# Editing a nanobody against a DUF86 domain-containing protein

A tryptophan, with the largest side chain of any amino acid, lies on a helix of the target, a DUF86 domain-containing protein from the Terrabacteria group. The site it belongs to is mostly helical and mixes aliphatic side chains with charged ones. A nanobody directed at this site was edited step by step, with each variant made from the parent sequence, meaning the best design up to that point. All structures and binding outcomes described here were predicted by computer, and none was measured.

Target sequence: MSRDLESLIDIERAATRILRFSQGIQYSQLIDNNEKLSAILYQVTIIGEATKRISPEFRQSHPEIPWRNLAGMRDIIIHQYDQVDFDIVWDVIQHKLPQLLISLQPLITNFNTPS

Starting nanobody: EVQLLESGGGLVQPGGSLRLSCAASGFTFSDYAMSWVRQAPGKGPEWVSGIGVYRSKAYYARSVKGRFTISRDNSKNTLYLQMNSLRAEDTAVYYCARASWWSTNFGDLEDIDYRGQGTLVTVSS

This is the structural model for those sequences.
């Protein structure tokens, strides 16, 4: 399996785990639940590291994926003094990750199929 | 077509106030983080303030925090900037800006995908 495909699958898997961890929670529970938050942030780190492993050529040919934002997402969420921006975390969970999974699916499914 | 139309600029004395408005059309306004960016004469663009999607959380550059208030009215597709305690260094063209849908990094001008033509604010005694 190519390094790019492995990395795409790692991103998909981590994003899916975040959505599963946050299933059924409310915004207030995100603030109060350090265990879920820590699990979510760990998976965000996995997304960032996997994104950095994707080749420059693949990233350039697929500008529909926000490679830069994915690679830096943990640093945006966690401010100085380890304060978490919960509105960003919530937006990522509610809107960004579901769209990411939709955008990733054809890249994974069609990886070895030239257009 | 995405359109952003700023208004409310003008001449004001130091210590005065202005309220800027930005009418948005051509996209689902409530889905996007929005920002104000300004460009002073002879200088590059500077991010001023941003407002998020969920709960409309506001973010400010250090130079304007405590003096400026960003807000949005999603029912009117309108972004606002209330500017109080204005100083001569606030003189600039102020642009309404839409962040790309994927933006999670307020203050990064590269995450802006559209901006309007701007409205001039002049602070002079």

Residues are numbered sequentially along each chain, without an antibody numbering scheme. The starting nanobody used two of its binding loops, CDR2 and CDR3. In CDR2, Tyr54 lay against the target's Trp90 and Tyr27, Arg55 also met Tyr27, and Lys57 and Tyr59 made polar contacts with the target's Asp85. In CDR3, Trp101 and Trp102 rested around the target's Lys96, Thr104 touched its Ile88, and Asn105 touched its Ile76. The binder's Asp108 and Asp111 both paired with the target's Arg68.

Variant 1. Changing tyrosine 59 to histidine and tryptophan 102 to phenylalanine gave a poorer predicted binder than the starting design. Tyr59 had formed a hydrogen bond with the target's Asp85, and Trp102 had rested against the target's Pro66, Leu70, Lys96 and Leu100. The variant could not be placed reliably on the target, so its contacts were unknown. Histidine has less reach than tyrosine and phenylalanine less surface than tryptophan, and either loss might have been responsible. The starting design remained the parent sequence.

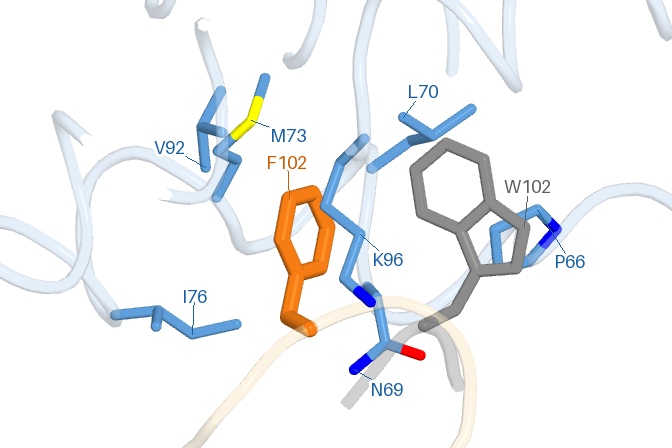
Tryptophan 102 to phenylalanine, with the old side chain in gray, the new one in orange, and target residues including Pro66, Leu70 and Lys96 in blue. In every panel, a dashed line is a polar contact in that particular model; a bond that most other predictions lack is treated as absent in the text.

Variant 2. Lysine 57 to tyrosine, tryptophan 102 to phenylalanine, serine 103 to histidine and glutamate 110 to asparagine were together predicted to impair binding. Lys57 had formed a salt bridge with the target's Asp85 and lain against its Asp87, an acidic setting in which a neutral tyrosine cannot supply the same attraction. Trp102 again gave way to a smaller ring, while Ser103 and Glu110 had only grazed the target's Asn69 and Arg68, respectively. No dependable model of the complex emerged to show which edit mattered, and all were dropped.

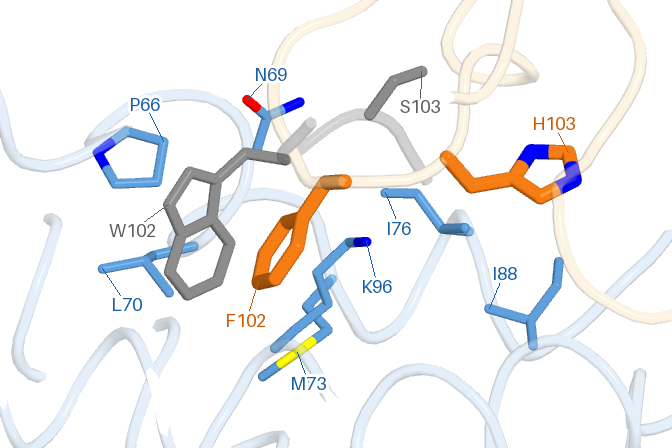
Tryptophan 102 to phenylalanine and serine 103 to histidine, near the target's Pro66, Asn69, Leu70 and Lys96.

Variant 3. With tyrosine 59 changed to phenylalanine and asparagine 105 to leucine, the modelled interaction got weaker. Phenylalanine lacks the hydroxyl that lets tyrosine donate a hydrogen bond to the target's Asp85. Leucine might seem a natural partner for the target's Ile76, which Asn105 had touched, but the variant's position was too uncertain to show whether they met. The missing hydroxyl was a plausible cause, though it was not tested alone. Neither edit was kept.

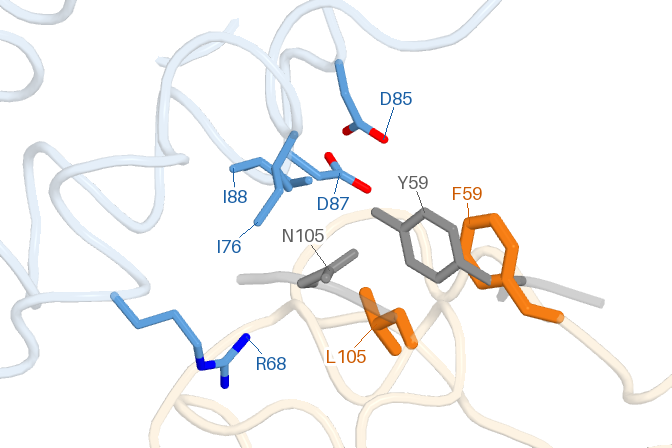
Tyrosine 59 to phenylalanine and asparagine 105 to leucine, with the target's Ile76, Asp85, Asp87 and Ile88.

Variant 4. Threonine 104 to isoleucine, together with phenylalanine 106 to tyrosine, was predicted to improve binding greatly. Thr104 had contacted only Ile88 of the target, whereas Ile104 reached Met73, Ile76, Ile88 and Val92. Isoleucine branches at the beta carbon, as threonine does, but carries an ethyl group in place of the hydroxyl, which suits such a hydrophobic patch. Phe106 had made no lasting contact, and Tyr106 merely brushed the target's Ile88 and Asp91. The contacts therefore suggested position 104 as the main contributor, although the edits were not separated. Both entered the parent sequence.

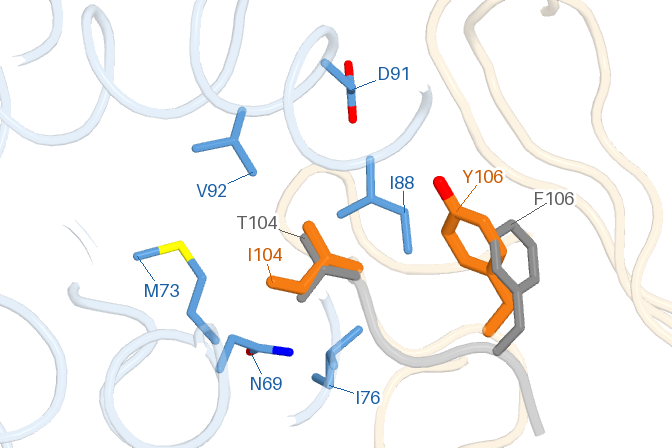
Threonine 104 to isoleucine and phenylalanine 106 to tyrosine, beside the target's Met73, Ile76, Ile88, Asp91 and Val92.

Variant 5. A far poorer predicted binder came from changing arginine 55 to lysine, tyrosine 59 to serine, isoleucine 104 to leucine and aspartate 108 to isoleucine. In the parent sequence, Arg55 had a hydrogen bond to the target's Tyr27 and a salt bridge to its Asp87, and Ile104 occupied the hydrophobic patch. Serine was probably too short to replace Tyr59 at the target's Asp85, and isoleucine could not replace the charge of Asp108 at the target's Arg68. With so much altered and no trustworthy placement, the loss could not be assigned to any one edit. The set was discarded.

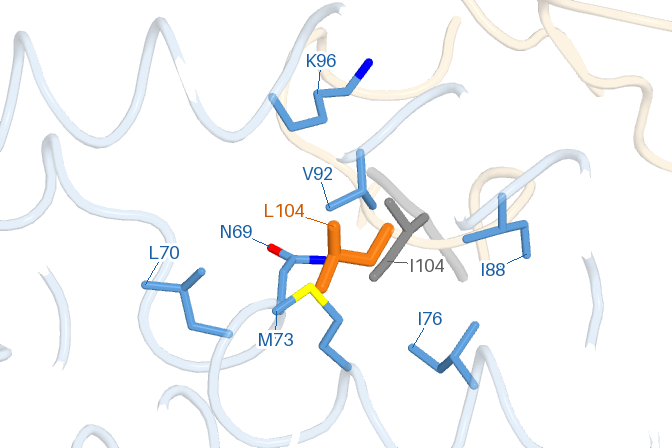
Isoleucine 104 to leucine, with the variant laid onto the earlier design's pose near the target's Met73, Ile76, Ile88 and Val92.

Variant 6. The single edit of tryptophan 101 to threonine was expected to hurt. The backbone hydrogen bond to the target's Lys96 survived, but the small side chain gave up the packing against the target's His95, Lys96 and Gln99. Elsewhere, the binder's Tyr54 traded the target's Tyr27 for His95, Arg55 lost its hydrogen bond to Tyr27, and Trp102 gained contact with the target's Asn69 and Met73. These adjustments apparently did not make up for the ring that had covered the helix, and Trp101 stayed.

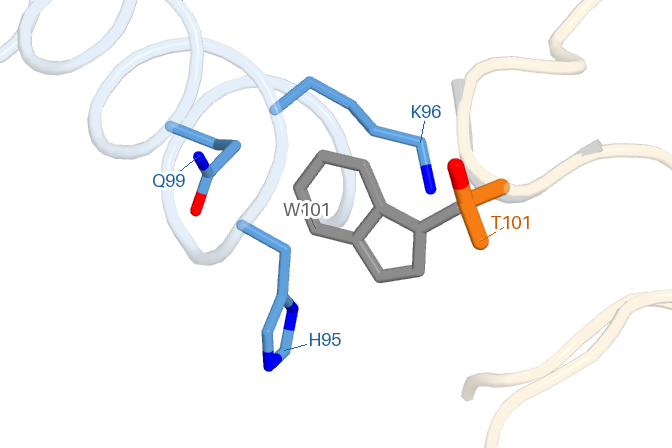
Tryptophan 101 to threonine, facing the target's His95, Lys96 and Gln99.

Variant 7. Changing arginine 55 to tyrosine and asparagine 105 to aspartate weakened the modelled interaction. Tyr55 still lay against the target's Tyr27, but a backbone hydrogen bond replaced the salt bridge to Asp87. Asp105 stayed on the target's Ile76, setting a charge against a nonpolar side chain. The binder's Tyr54 meanwhile left Tyr27 for the target's Asp91 and His95. Either the lost ion pair or the new carboxylate could have been costly, and the parent sequence was retained.

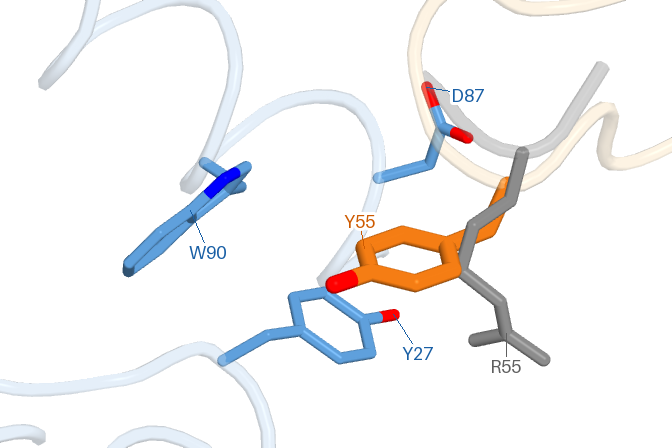
Arginine 55 to tyrosine, among the target's Tyr27, Asp87 and Trp90.

Variant 8. Tyrosine 54 to methionine, tryptophan 101 to tyrosine, tryptophan 102 to tyrosine and isoleucine 104 to tyrosine were jointly predicted to impair binding severely. The original residues had supplied much of the nonpolar interface, from the target's Tyr27 and Trp90 across to its Pro66 and Leu100. No reliable arrangement was found for the variant. A bulky phenol may have fitted badly where Ile104 had sat, and the other replacements all offered less surface, but these effects could not be separated. None was carried forward.

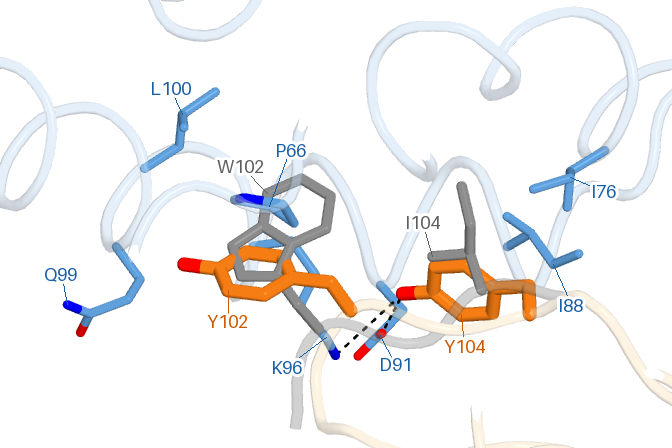
Isoleucine 104 to tyrosine and tryptophan 102 to tyrosine, with the target's Pro66, Ile76, Ile88, Lys96 and Leu100.

Variant 9. Tryptophan 101 to phenylalanine, made alone, gave a better predicted binder. Phe101 kept both the packing against the target's His95, Lys96 and Gln99 and the backbone hydrogen bond to Lys96. The binder's Arg55 lost its hydrogen bond to the target's Tyr27, so the contacts did not account for the gain. Taken with the threonine in variant 6, the result suggested that this position needed a ring and that the more compact phenyl fitted more comfortably than indole. Phe101 joined the parent sequence.

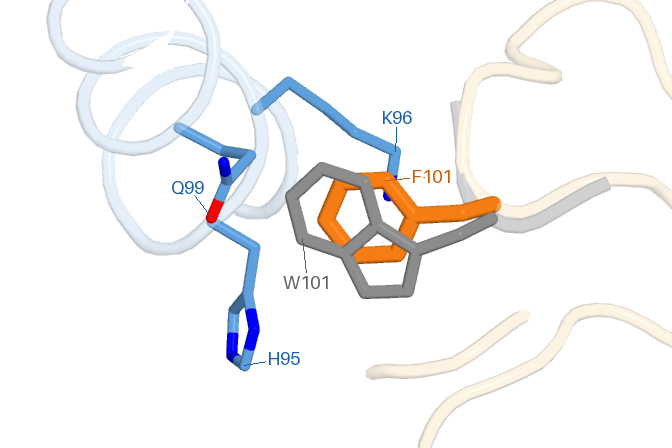
Tryptophan 101 to phenylalanine, facing the target's His95, Lys96 and Gln99.

Variant 10. Arginine 55 to lysine and isoleucine 104 to leucine, both conservative edits, were together expected to hurt. Lys55 kept the positive charge but lost the salt bridge, and only skimmed the target's Tyr27 and Asp87. Leu104 still met the target's Met73, Ile76 and Ile88 and also reached Val92, which Ile104 no longer did in this parent sequence. The visible loss was thus at position 55, where arginine's flat guanidinium group may serve a ring and a carboxylate at once. A poorer fit of leucine could not be excluded, and both edits were rejected.

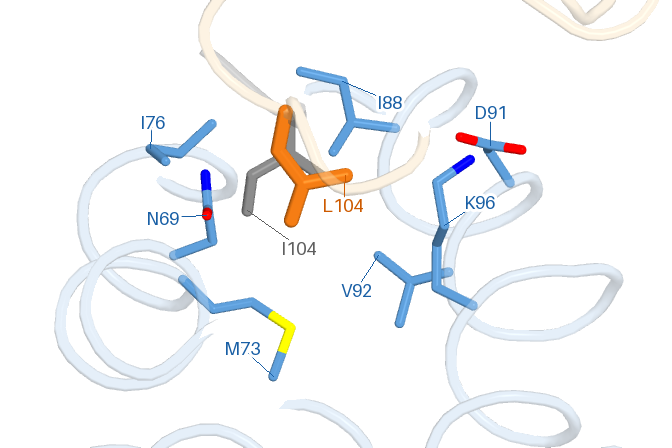
Isoleucine 104 to leucine, surrounded by the target's Met73, Ile76, Ile88 and Val92.

Variant 11. When tyrosine 106 was changed to proline, the modelled interaction got weaker. Tyr106 had made only glancing contact with the target's Ile88 and Asp91. Pro106 settled against Ile88, but the binder's Ile104 lost its own contact with that residue. Proline restricts the backbone and may have shifted the loop, gaining one contact at the expense of a more useful one. Tyr106 was kept.

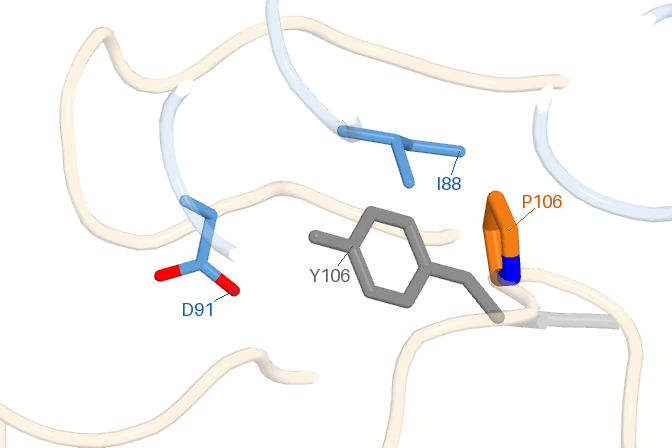
Tyrosine 106 to proline, next to the target's Ile88 and Asp91.

Variant 12. The combination of tyrosine 54 to tryptophan, arginine 55 to phenylalanine, isoleucine 104 to valine and asparagine 105 to glutamate made a much poorer predicted binder. Trp54 covered the same target residues as Tyr54 now did (Trp90, Asp91, Gln94 and His95), with its hydrogen bond going to Asp91 instead of His95. Phe55 added contact with the target's Trp90 but forfeited the salt bridge to Asp87. Val104 exchanged the target's Met73 for Lys96, and Glu105 put a charge against its Ile76. Contact remained extensive, which suggested that its chemistry was less suitable. The parent sequence stood.

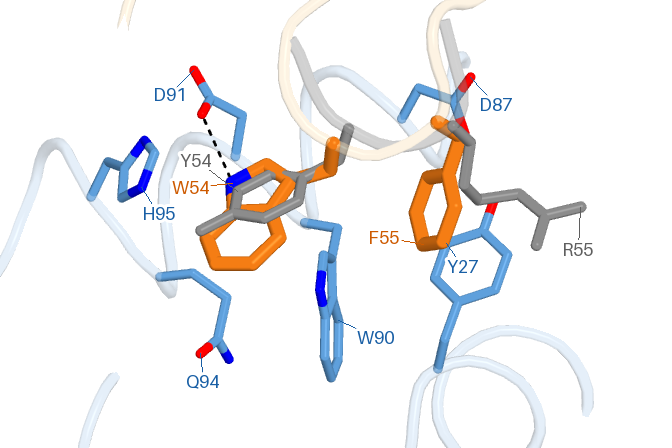
Tyrosine 54 to tryptophan and arginine 55 to phenylalanine, with the target's Tyr27, Asp87, Trp90, Asp91 and His95.

Variant 13. Serine 100 to arginine, paired with tyrosine 106 to proline, was predicted to impair binding. Neither residue at position 100 engaged the target consistently, and Pro106 again lay against the target's Ile88. The binder's Tyr59 stopped packing against the target's Asp85, and Trp102 swapped the target's Gln99 for Leu70. Because proline alone had been unfavorable, it was the likelier cause here. Both edits were set aside.

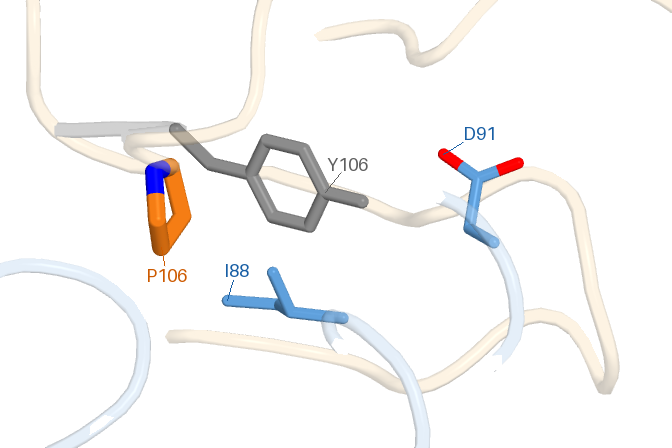
Tyrosine 106 to proline in variant 13, with the target's Ile88 and Asp91.

Variant 14. Serine 100 to arginine, tyrosine 106 to isoleucine, glycine 107 to glutamate and isoleucine 112 to leucine were expected to hurt as a group. None of the new side chains held a contact with the target, and the light touch of Tyr106 was gone. The binder's Tyr59 again lost its packing against the target's Asp85, while Trp102 left the target's Gln99 for Leu70 and Met73. The effect may have been indirect, acting through the shape of CDR3. The edits were not adopted.

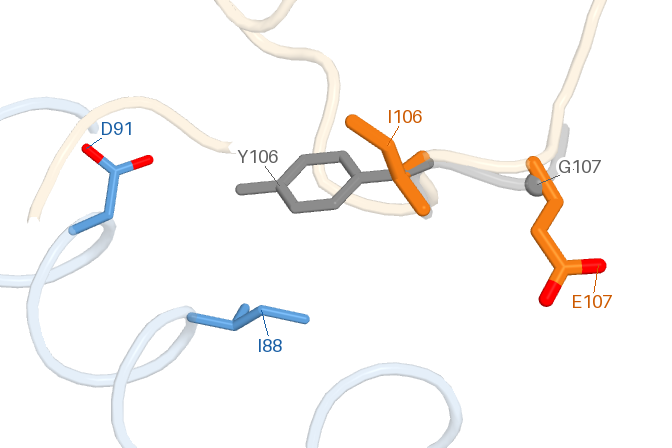
Tyrosine 106 to isoleucine and glycine 107 to glutamate, with the target's Ile88 and Asp91.

Variant 15. With alanine 99 changed to leucine, serine 100 to asparagine, serine 103 to alanine and glycine 107 to glutamate, the modelled interaction got stronger. Positions 99, 100 and 107 had no persistent target contact before or after, and Ala103, like Ser103, only grazed the target's Asn69 and Lys96. The binder's Tyr106, however, now rested against the target's Ile88. A better-seated loop was one possible explanation, though the contacts said little about how it arose. All four edits passed into the parent sequence.

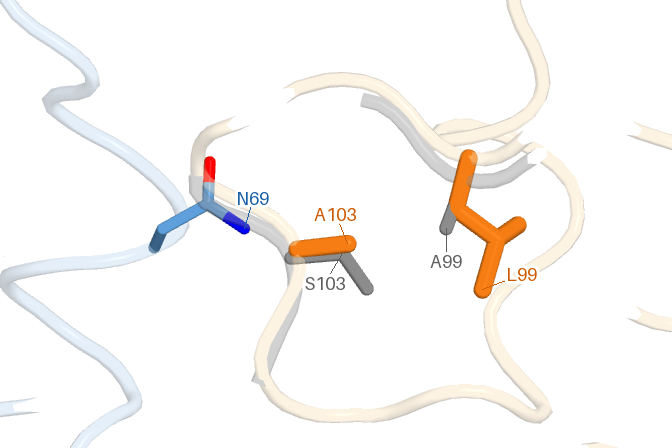
Serine 103 to alanine and alanine 99 to leucine, with the target's Asn69.

Variant 16. Tyrosine 59 to histidine and glutamate 110 to aspartate produced a far poorer predicted binder. Tyr59 had both packed against and hydrogen-bonded to the target's Asp85, which His59 scarcely reached. Position 110 stayed at the fringe of the target's Arg68, and the binder's Tyr106 lost its packing against the target's Ile88. Every variant that replaced Tyr59 had fared worse, always alongside other edits, which pointed to its long reach and hydroxyl without proving their role. Neither edit was retained.

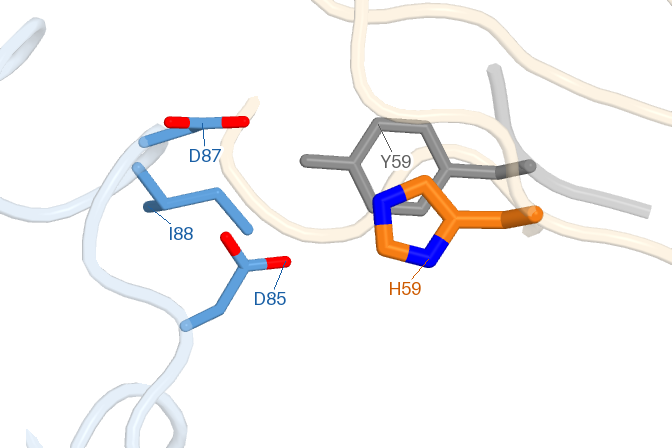
Tyrosine 59 to histidine, near the target's Asp85, Asp87 and Ile88.

Variant 17. Changing alanine 103 back to serine left predicted binding about the same. Both side chains only brushed the target's Asn69 and Lys96, although the binder's Trp102 lost a backbone hydrogen bond to Asn69. Either small residue seemed acceptable here, so the gain in variant 15 probably came from among its other edits. The parent sequence kept Ala103.

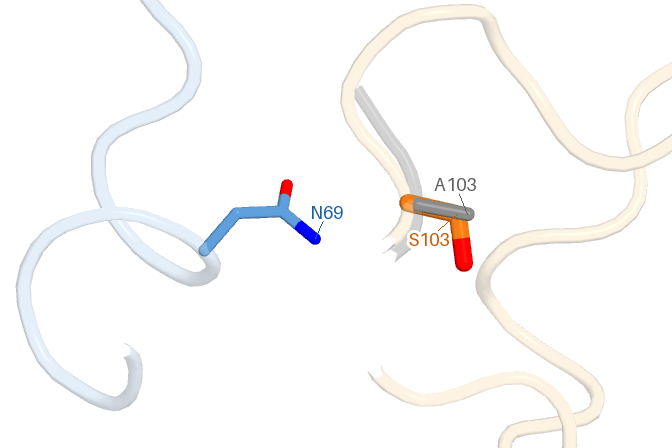
Alanine 103 to serine, beside the target's Asn69.

The best design overall was variant 15, a far better predicted binder than the start, with a confidently modelled interface. It carried Leu99, Asn100, Phe101, Ala103, Ile104, Tyr106 and Glu107, all in CDR3.

Final nanobody: EVQLLESGGGLVQPGGSLRLSCAASGFTFSDYAMSWVRQAPGKGPEWVSGIGVYRSKAYYARSVKGRFTISRDNSKNTLYLQMNSLRAEDTAVYYCARLNFWAINYEDLEDIDYRGQGTLVTVSS

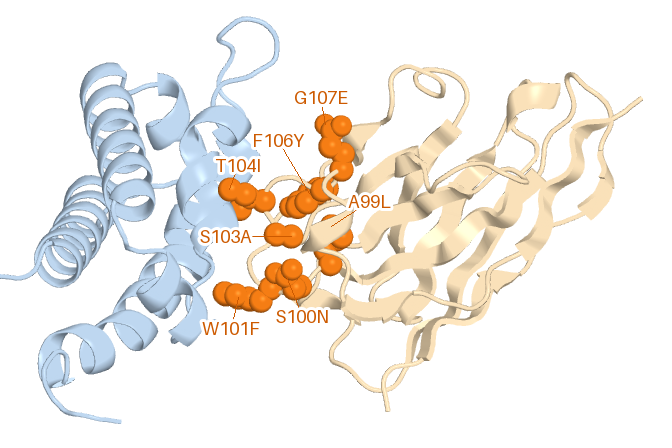
The final complex, with the target in pale blue, the binder in pale orange and the side chains that differ from the start as orange spheres.

For this target, the predictions favored a hydrophobic CDR3 supported by specific polar contacts. They preferred isoleucine at binder position 104, against the target's Met73, Ile76 and Ile88, with tyrosine nearby at 106. They favored phenylalanine at 101, over the target's His95, Lys96 and Gln99, and retained tryptophan at 102, among its Pro66, Lys96 and Leu100. In CDR2, they supported keeping Tyr54 on the target's Trp90, Arg55 at its Tyr27 and Asp87, and Lys57 and Tyr59 at its Asp85. The binder's acidic Asp108 and Asp111 remained paired with the target's Arg68, though Asp111 was never varied.

On the evidence of single edits, the predictions argued against threonine at 101 and proline at 106, while tolerating alanine or serine at 103. Less directly, through combined edits, they argued against shrinking Trp102, reshaping Ile104, placing an acid at 105, or removing the charges and the hydroxyl that met the target's Asp85, Asp87 and Arg68.